Q: What surface of the target does this nanobody cover?

A: Mainly a helical face near the N-terminus of the lactose-specific IIa component of an Erysipelotrichales PTS system. Hydrophobic and polar side chains fill the middle, with glutamates at either end. Every structure and outcome here is computed, so it is plausible but unconfirmed by measurement.

Q: The target sequence is: MEELEISLMQIISYSGEARSLCFEALQSYRDGDKEAGRKQYKDAEENLYTAKRAHSRILKQSANGEFDQISLLMVHAEDQMMASEIIYQMTRELFHCMSETKG

The starting nanobody is: QVQLQESGGGLVQPGGSLRLSCIASGRTDSIDLTGWFRQVPGKERTFVSGIFSSNGRTYYVNSVKGRFTISRDRAKNTVYLQMNSLKPEDTAVYYCAAQDAAEDRSYWGQGTQVTVSS

Modelled complex:
Amino acid sequence: MEELEISLMQIISYSGEARSLCFEALQSYRDGDKEAGRKQYKDAEENLYTAKRAHSRILKQSANGEFDQISLLMVHAEDQMMASEIIYQMTRELFHCMSETKG
Amino acid sequence: QVQLQESGGGLVQPGGSLRLSCIASGRTDSIDLTGWFRQVPGKERTFVSGIFSSNGRTYYVNSVKGRFTISRDRAKNTVYLQMNSLKPEDTAVYYCAAQDAAEDRSYWGQGTQVTVSS
């Protein structure tokens, strides 16, 4: 129970941090500071990795039959992690678009 | 080892305010995420809000956005939860929890009761 609650906090918080860093990275690129943008994007990757680690612990607990039911908080954590993964991948594609249009 | 102590709970009327404190002691320099949870008797303990130590960025569940504010005082090793516009549904035991991701360890306080009643 306490391990599940901590894992859910980690998923939600680190996913949110990764998402925020992706937007900051895009802002840095738009402002011409590509080095800051690349650093922020790498930091986003590290935060997303931390969220995925916490998620793996939940998947292991589920596979071992340690849950009776799925809670709304679990569903929210899944939604947040998936949204952040998608935004992370789209950020990479947007970087390519910005680099190609630089001229 | 990290020890967490909550305080600031109490009885308050609907629409009122309370500020909870979570004081951390011990080896706190590697704590990277601190959060508040709450538990209504007979129900699961649920996440309320979190704050990162490094940049102060905060996260909230939807039911408390705009009413609750998590903050920190780094000099006092204290994380606060300012609760405004309190509703009877906010009645719960509130727990502080901290995570050290580098050591993969978590710590919990003992809880503080918040009761919102007319």

Numbering sequentially along each chain, with no antibody scheme, what happens when binder Gln99 goes to Val?

A: Gln99, in CDR3, rests against target Gln10. Predicted affinity rises, and this design becomes the reference, the best so far, on which further swaps are made. Valine keeps the contact, perhaps with less flexibility to lose on binding.

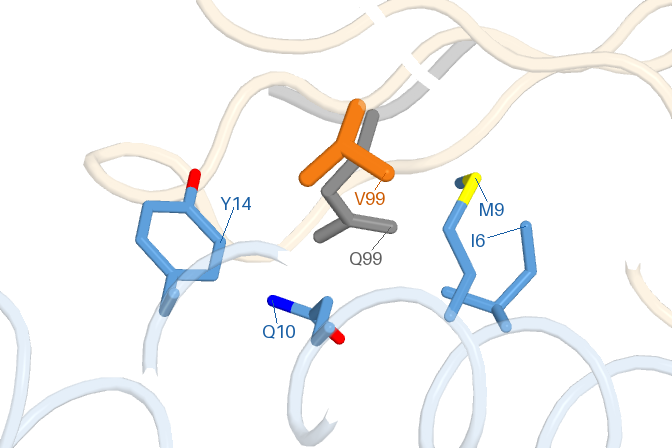
Gln99 to Val near target Gln10, with the old side chain gray, the new one orange and target residues blue. In every panel, a dashed line is a polar contact in that particular model; some don't hold up in repeat predictions, and the text doesn't count them.

Q: What about Arg57 to Gln with Ala101 to Tyr?

A: Arg57, in CDR2, forms salt bridges with target Glu17 and Glu24 and touches Ser20; Ala101, in CDR3, grazes target Tyr14 and Thr50. The pair is computed to be highly unfavorable. No reliable binding arrangement emerges, and neither swap can be blamed separately.

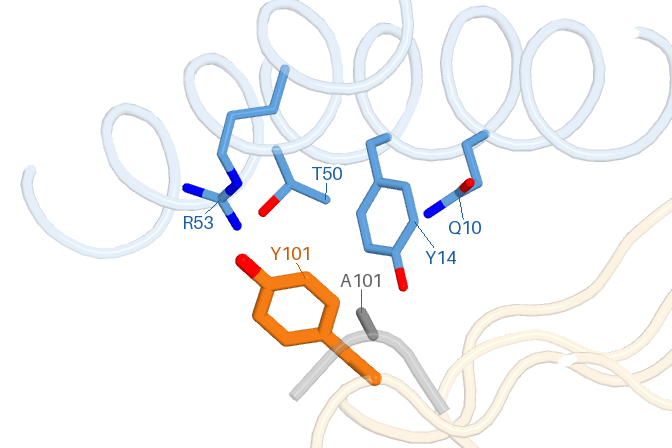
Ala101 to Tyr, overlaid on the earlier pose, near target Tyr14, Thr50 and Arg53.

Q: And Phe52 to Ile with Ala97 to Arg?

A: Phe52, in CDR2, lies across target Ser13, Tyr14 and Glu17; Ala97, in CDR3, just reaches target Ile6 and Met9. Predicted affinity falls sharply. The nanobody cannot be placed with confidence, possibly because it loses a flat ring or pushes a long, charged side chain toward hydrophobic residues.

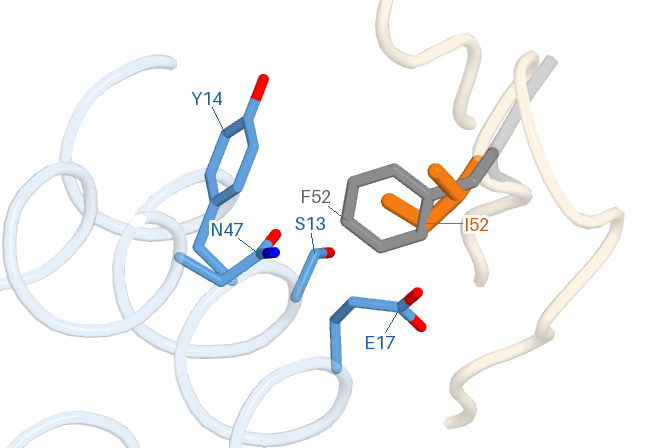
Phe52 to Ile, overlaid on the earlier pose, near target Ser13, Tyr14 and Glu17.

Q: How do Tyr59 to His and Ala97 to Val fare?

A: Tyr59, in CDR2, covers target Ser13, Gly16 and Glu17, hydrogen bonding to the Gly16 and Glu17 backbone and the Glu17 side chain. Binder Ala97 skims target Ile6 and Met9. This is expected to be a weaker binder. Val97 meets those residues more fully and the binder's Ala101 backbone bonds to target Arg53, but His59 loses tyrosine's backbone bonds, which may outweigh the gains.

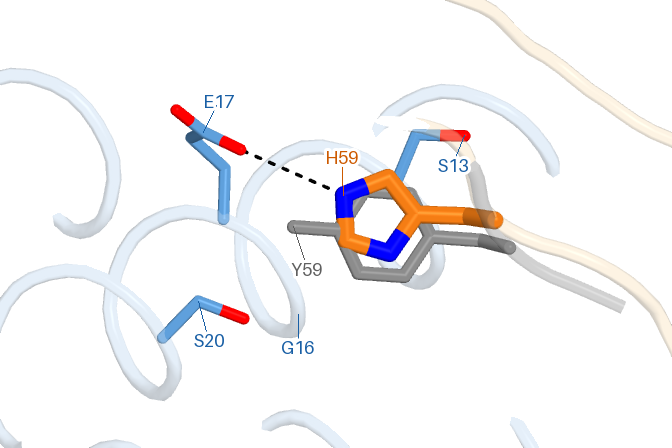
Tyr59 to His beside target Ser13, Gly16 and Glu17.

Q: What if a round combines Asp32 to Ile, Tyr59 to His, Ala101 to Tyr and Ser106 to Trp?

A: Asp32, in CDR1, hydrogen bonds to target Tyr14, and Tyr59 to target Gly16 and Glu17. Ala101 brushes target Tyr14 and Thr50, while Ser106, in CDR3, touches target Ile6. Predicted affinity decreases greatly. Without a dependable pose, lost hydrogen bonds and added bulk are only possible causes.

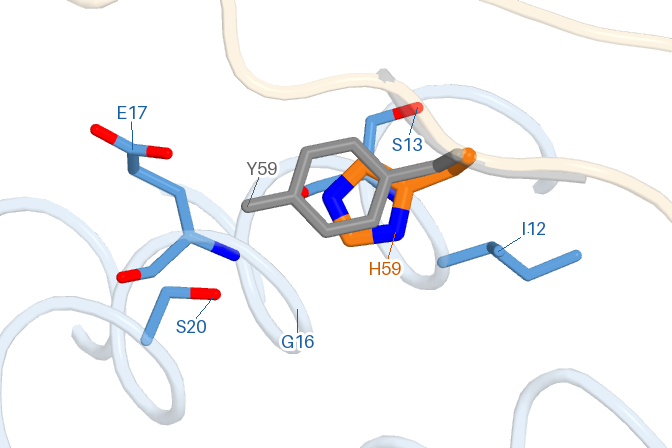
Tyr59 to His, superimposed on the earlier pose, near target Gly16, Glu17 and Ser20.

Q: And Asp32 to Met, Leu33 to Tyr, Tyr59 to Lys and Val99 to Gln?

A: Leu33, in CDR1, nestles against target Met9, Ser13 and Tyr14. Asp32 bonds to target Tyr14, Tyr59 to target Gly16 and Glu17, and Val99 meets target Gln10. The set is computed to be strongly unfavorable. Its placement is uncertain, so contacts cannot explain the loss.

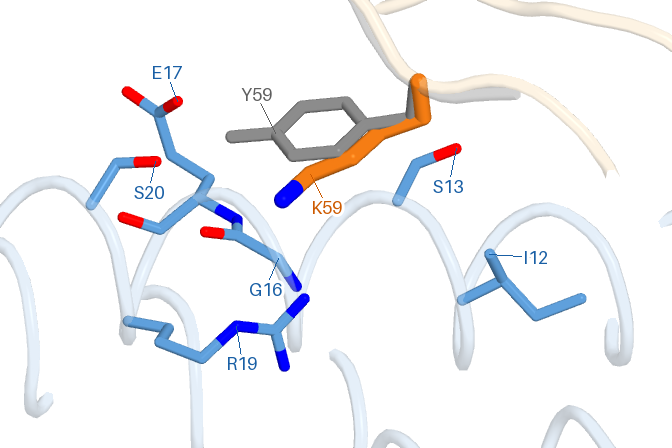
Tyr59 to Lys, superimposed on the earlier pose, near target Ser13, Gly16 and Glu17.

Q: What comes of Asp32 to Asn with Ser106 to Asn?

A: Asp32 both bonds to and leans on target Tyr14; Ser106 sits against target Ile6. Predicted affinity falls. Asn106 adds a hydrogen bond to target Glu3, but Asn32 keeps only its bond, without the packing. Binder Arg45 also loses its salt bridge to target Glu5, and Tyr59 its bond to target Gly16, suggesting a poorer overall fit.

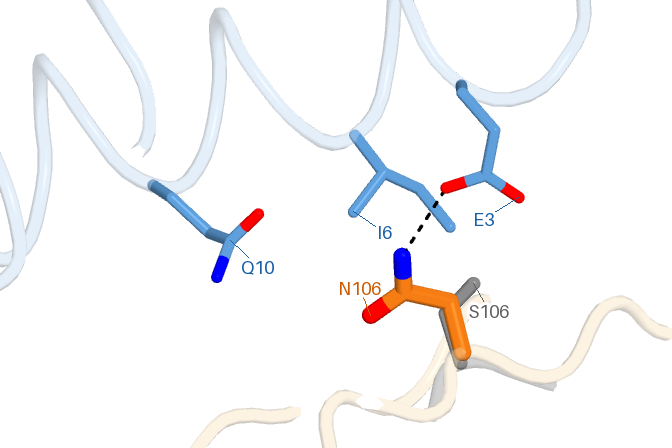
Ser106 to Asn among target Glu3, Ile6 and Gln10.

Q: What does Ala101 to Lys do?

A: The alanine has only glancing contact with target Tyr14 and Thr50. Predicted affinity increases, and Lys101 joins the reference. Lysine touches the same residues just as lightly in this round, so the contacts leave the gain unexplained.

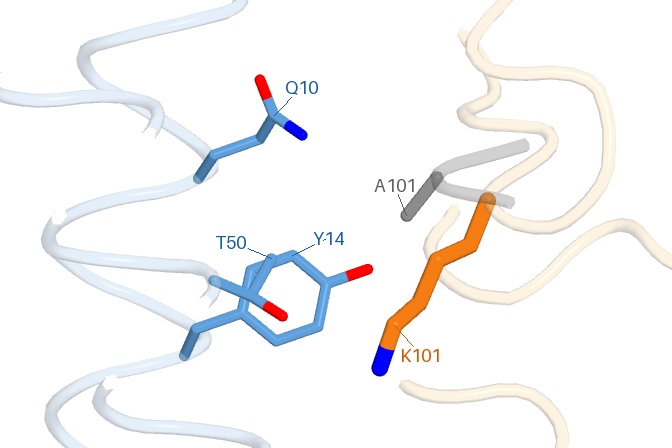
Ala101 to Lys near target Tyr14 and Thr50.

Q: And Arg57 to Lys?

A: Arg57 pairs with target Glu17 and Glu24 and lies against Ser20. The variant is expected to be a much weaker binder. Lysine keeps the salt bridges but loses Ser20. Elsewhere, binder Arg45 and Trp108 lose target Glu2, and Tyr59 its bond to target Gly16. Positive charge alone seems insufficient here.

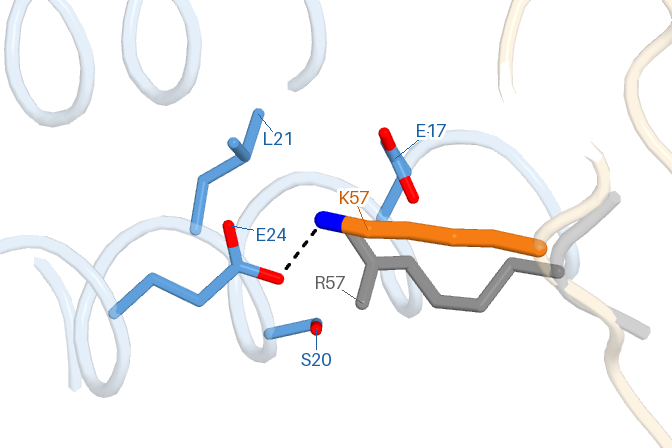
Arg57 to Lys beside target Glu17, Ser20 and Glu24.

Q: How about Asp29 to Ser with Asn55 to Ser?

A: Asp29, in CDR1, has no lasting target contact; Asn55, in CDR2, hydrogen bonds to target Glu17. The pair is computed to be favorable, and both swaps carry forward. Ser55 keeps the bond and Ser29 stays uninvolved. Removing negative charge might help against an acidic surface, but neither swap is isolated.

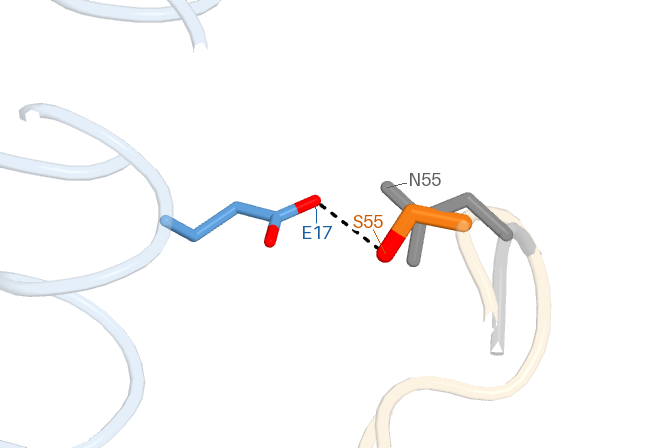
Asn55 to Ser next to target Glu17.

Q: What follows from Leu33 to Ile, Arg57 to Tyr, Lys101 to Arg and Ser106 to Gly?

A: Leu33 contacts target Met9, Ser13 and Tyr14, and Arg57 bridges target Glu17 and Glu24. Lys101 now rests on target Tyr14 and Thr50, and Ser106 on target Ile6. Predicted affinity decreases. Ile33 preserves its contacts, but Tyr57 forms no salt bridges, Arg101 and Gly106 hardly reach the target, and binder Tyr59 loses hydrogen bonds. These losses probably outweigh a new salt bridge from binder Asp104 to the target's own Arg57.

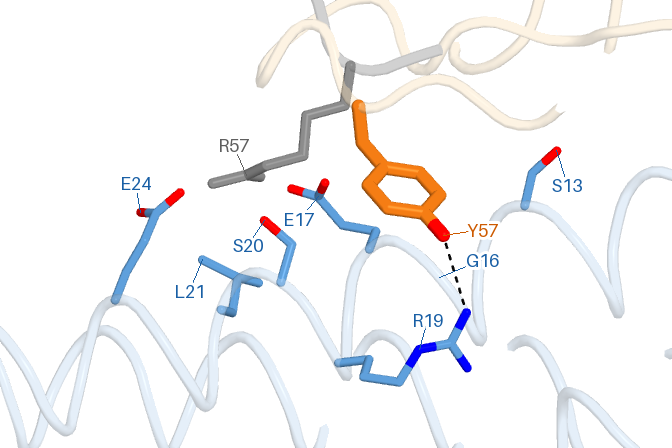
Binder Arg57 to Tyr near target Gly16, Glu17, Ser20 and Glu24.

Q: And Ser30 to Gly?

A: Ser30, in CDR1, makes no persistent contact. Predicted affinity is essentially unchanged, so the reference keeps serine. Glycine is equally uninvolved, and a salt bridge from binder Asp104 to target Arg57 brings no evident benefit.

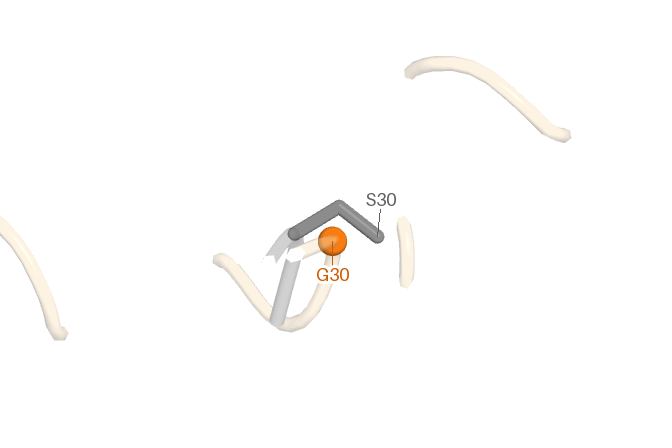
Ser30 to Gly, with no target residue near enough to show.

Q: What about Ser54 to Lys, Thr58 to Ala, Ala102 to Lys and Glu103 to Leu?

A: The first two lie in CDR2 and the others in CDR3, all without stable target contact. Predicted affinity rises, and all four enter the reference. The new residues also stay clear, though binder Leu33 gains contact with target Gln10. A more positive binder may suit the acidic target, but the credit belongs to the group.

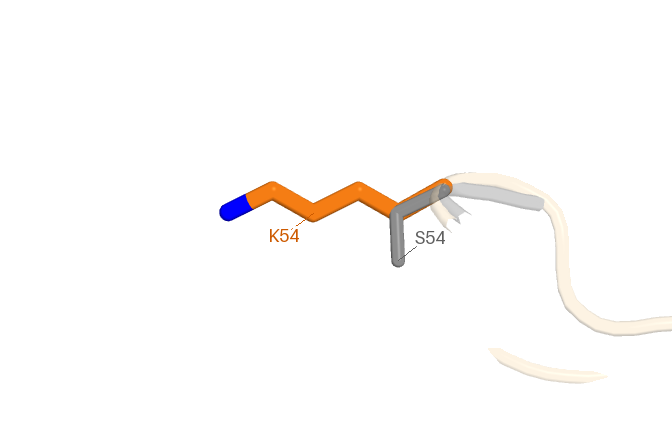
Ser54 to Lys, with no target residue close enough to draw.

Q: How does a round of Phe52 to Asn, Ser55 to His, Arg57 to His and Arg105 to Trp turn out?

A: Phe52 covers target Ser13, Tyr14 and Glu17, Ser55 bonds to target Glu17, and Arg57 pairs with target Glu17 and Glu24. Arg105, in CDR3, has no regular partner on the target. Predicted affinity falls steeply. His55 touches target Glu17 and Leu21, and His57 hydrogen bonds to the glutamates, but Asn52 loses target Ser13 and Tyr14. The missing phenyl ring is a plausible, unproven cause.

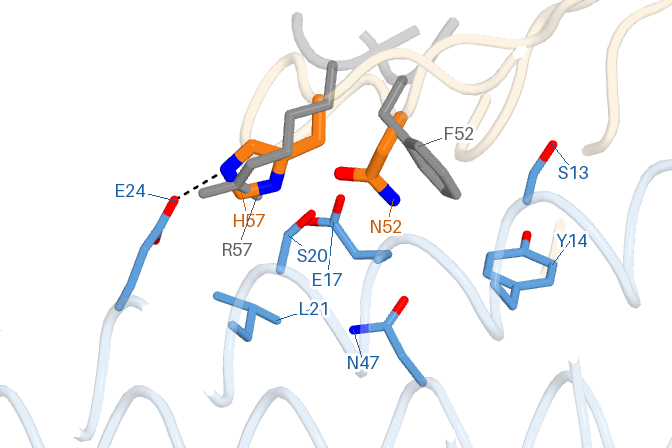
Arg57 to His and Phe52 to Asn near target Ser13, Tyr14, Glu17 and Glu24.

Q: And Arg57 to His alone?

A: Arginine again spans target Glu17, Ser20 and Glu24. Predicted affinity holds about level, and the reference retains arginine. Histidine replaces the salt bridges with hydrogen bonds. Given lysine's result, bonding geometry may matter more than charge, and the previous round's loss probably involves its other swaps.

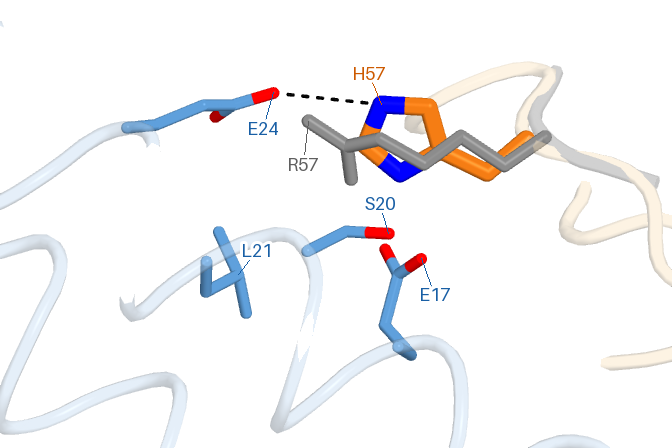
Arg57 to His beside target Glu17, Ser20 and Glu24.

Q: What does Tyr59 to Lys do by itself?

A: Tyr59 lies on target Ser13 and Gly16 and hydrogen bonds to Gly16 and Glu17. The swap is computed to be very unfavorable. Lysine keeps the packing but none of those bonds, suggesting that a positive charge cannot replace a well-placed hydroxyl.

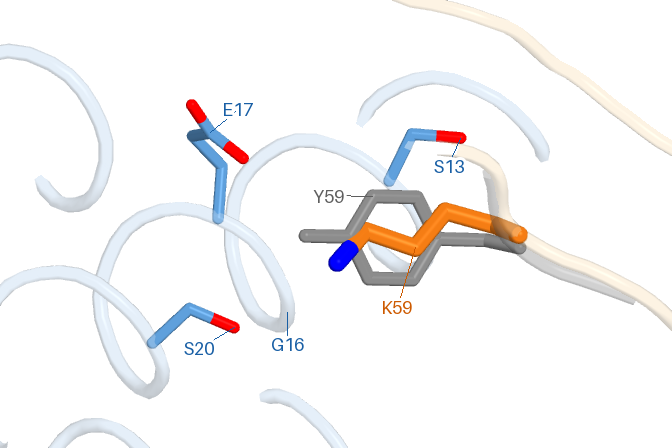
Tyr59 to Lys beside target Ser13, Gly16 and Glu17.

Q: Which design comes out best overall?

A: The one carrying Asp29 to Ser, Ser54 to Lys, Asn55 to Ser, Thr58 to Ala, Gln99 to Val, Ala101 to Lys, Ala102 to Lys and Glu103 to Leu. It is expected to be a far stronger binder than the start, with a confidently modelled interface.

Its sequence is: QVQLQESGGGLVQPGGSLRLSCIASGRTSSIDLTGWFRQVPGKERTFVSGIFSKSGRAYYVNSVKGRFTISRDRAKNTVYLQMNSLKPEDTAVYYCAAVDKKLDRSYWGQGTQVTVSS

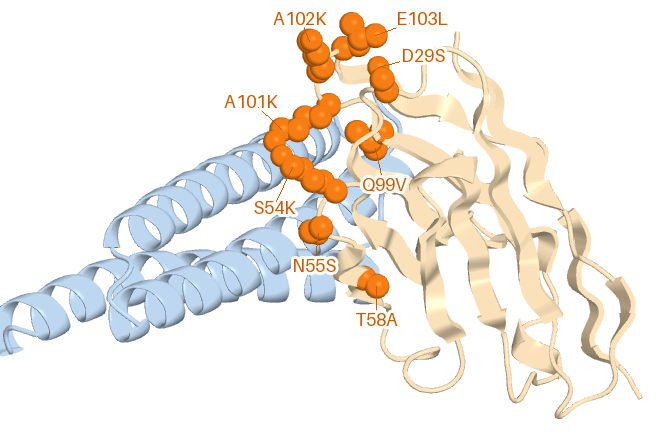
The final complex, with the target pale blue, the binder pale orange and side chains differing from the start as orange spheres.

Q: So what does this target want from a binder?

A: Around target Ser13 through Glu24, the predictions favor a CDR2 with tyrosine at 59, arginine or histidine at 57, and probably phenylalanine at 52 and a small hydrogen bonder at 55. They also favor binder Val99 against target Gln10 and Lys101 by target Tyr14 and Thr50.

Binder Asp32 and Leu33 hold target Tyr14, and Asp104 pairs with target Arg53. Framework Phe37, Arg45, Phe47 and Trp108, never varied, cover the target from Glu5 to Ile12. Extra positive charge outside the contacts may help, but the predictions argue against lysine at 57 or 59 and, less certainly, against replacing Asp32 or putting tyrosine at 101.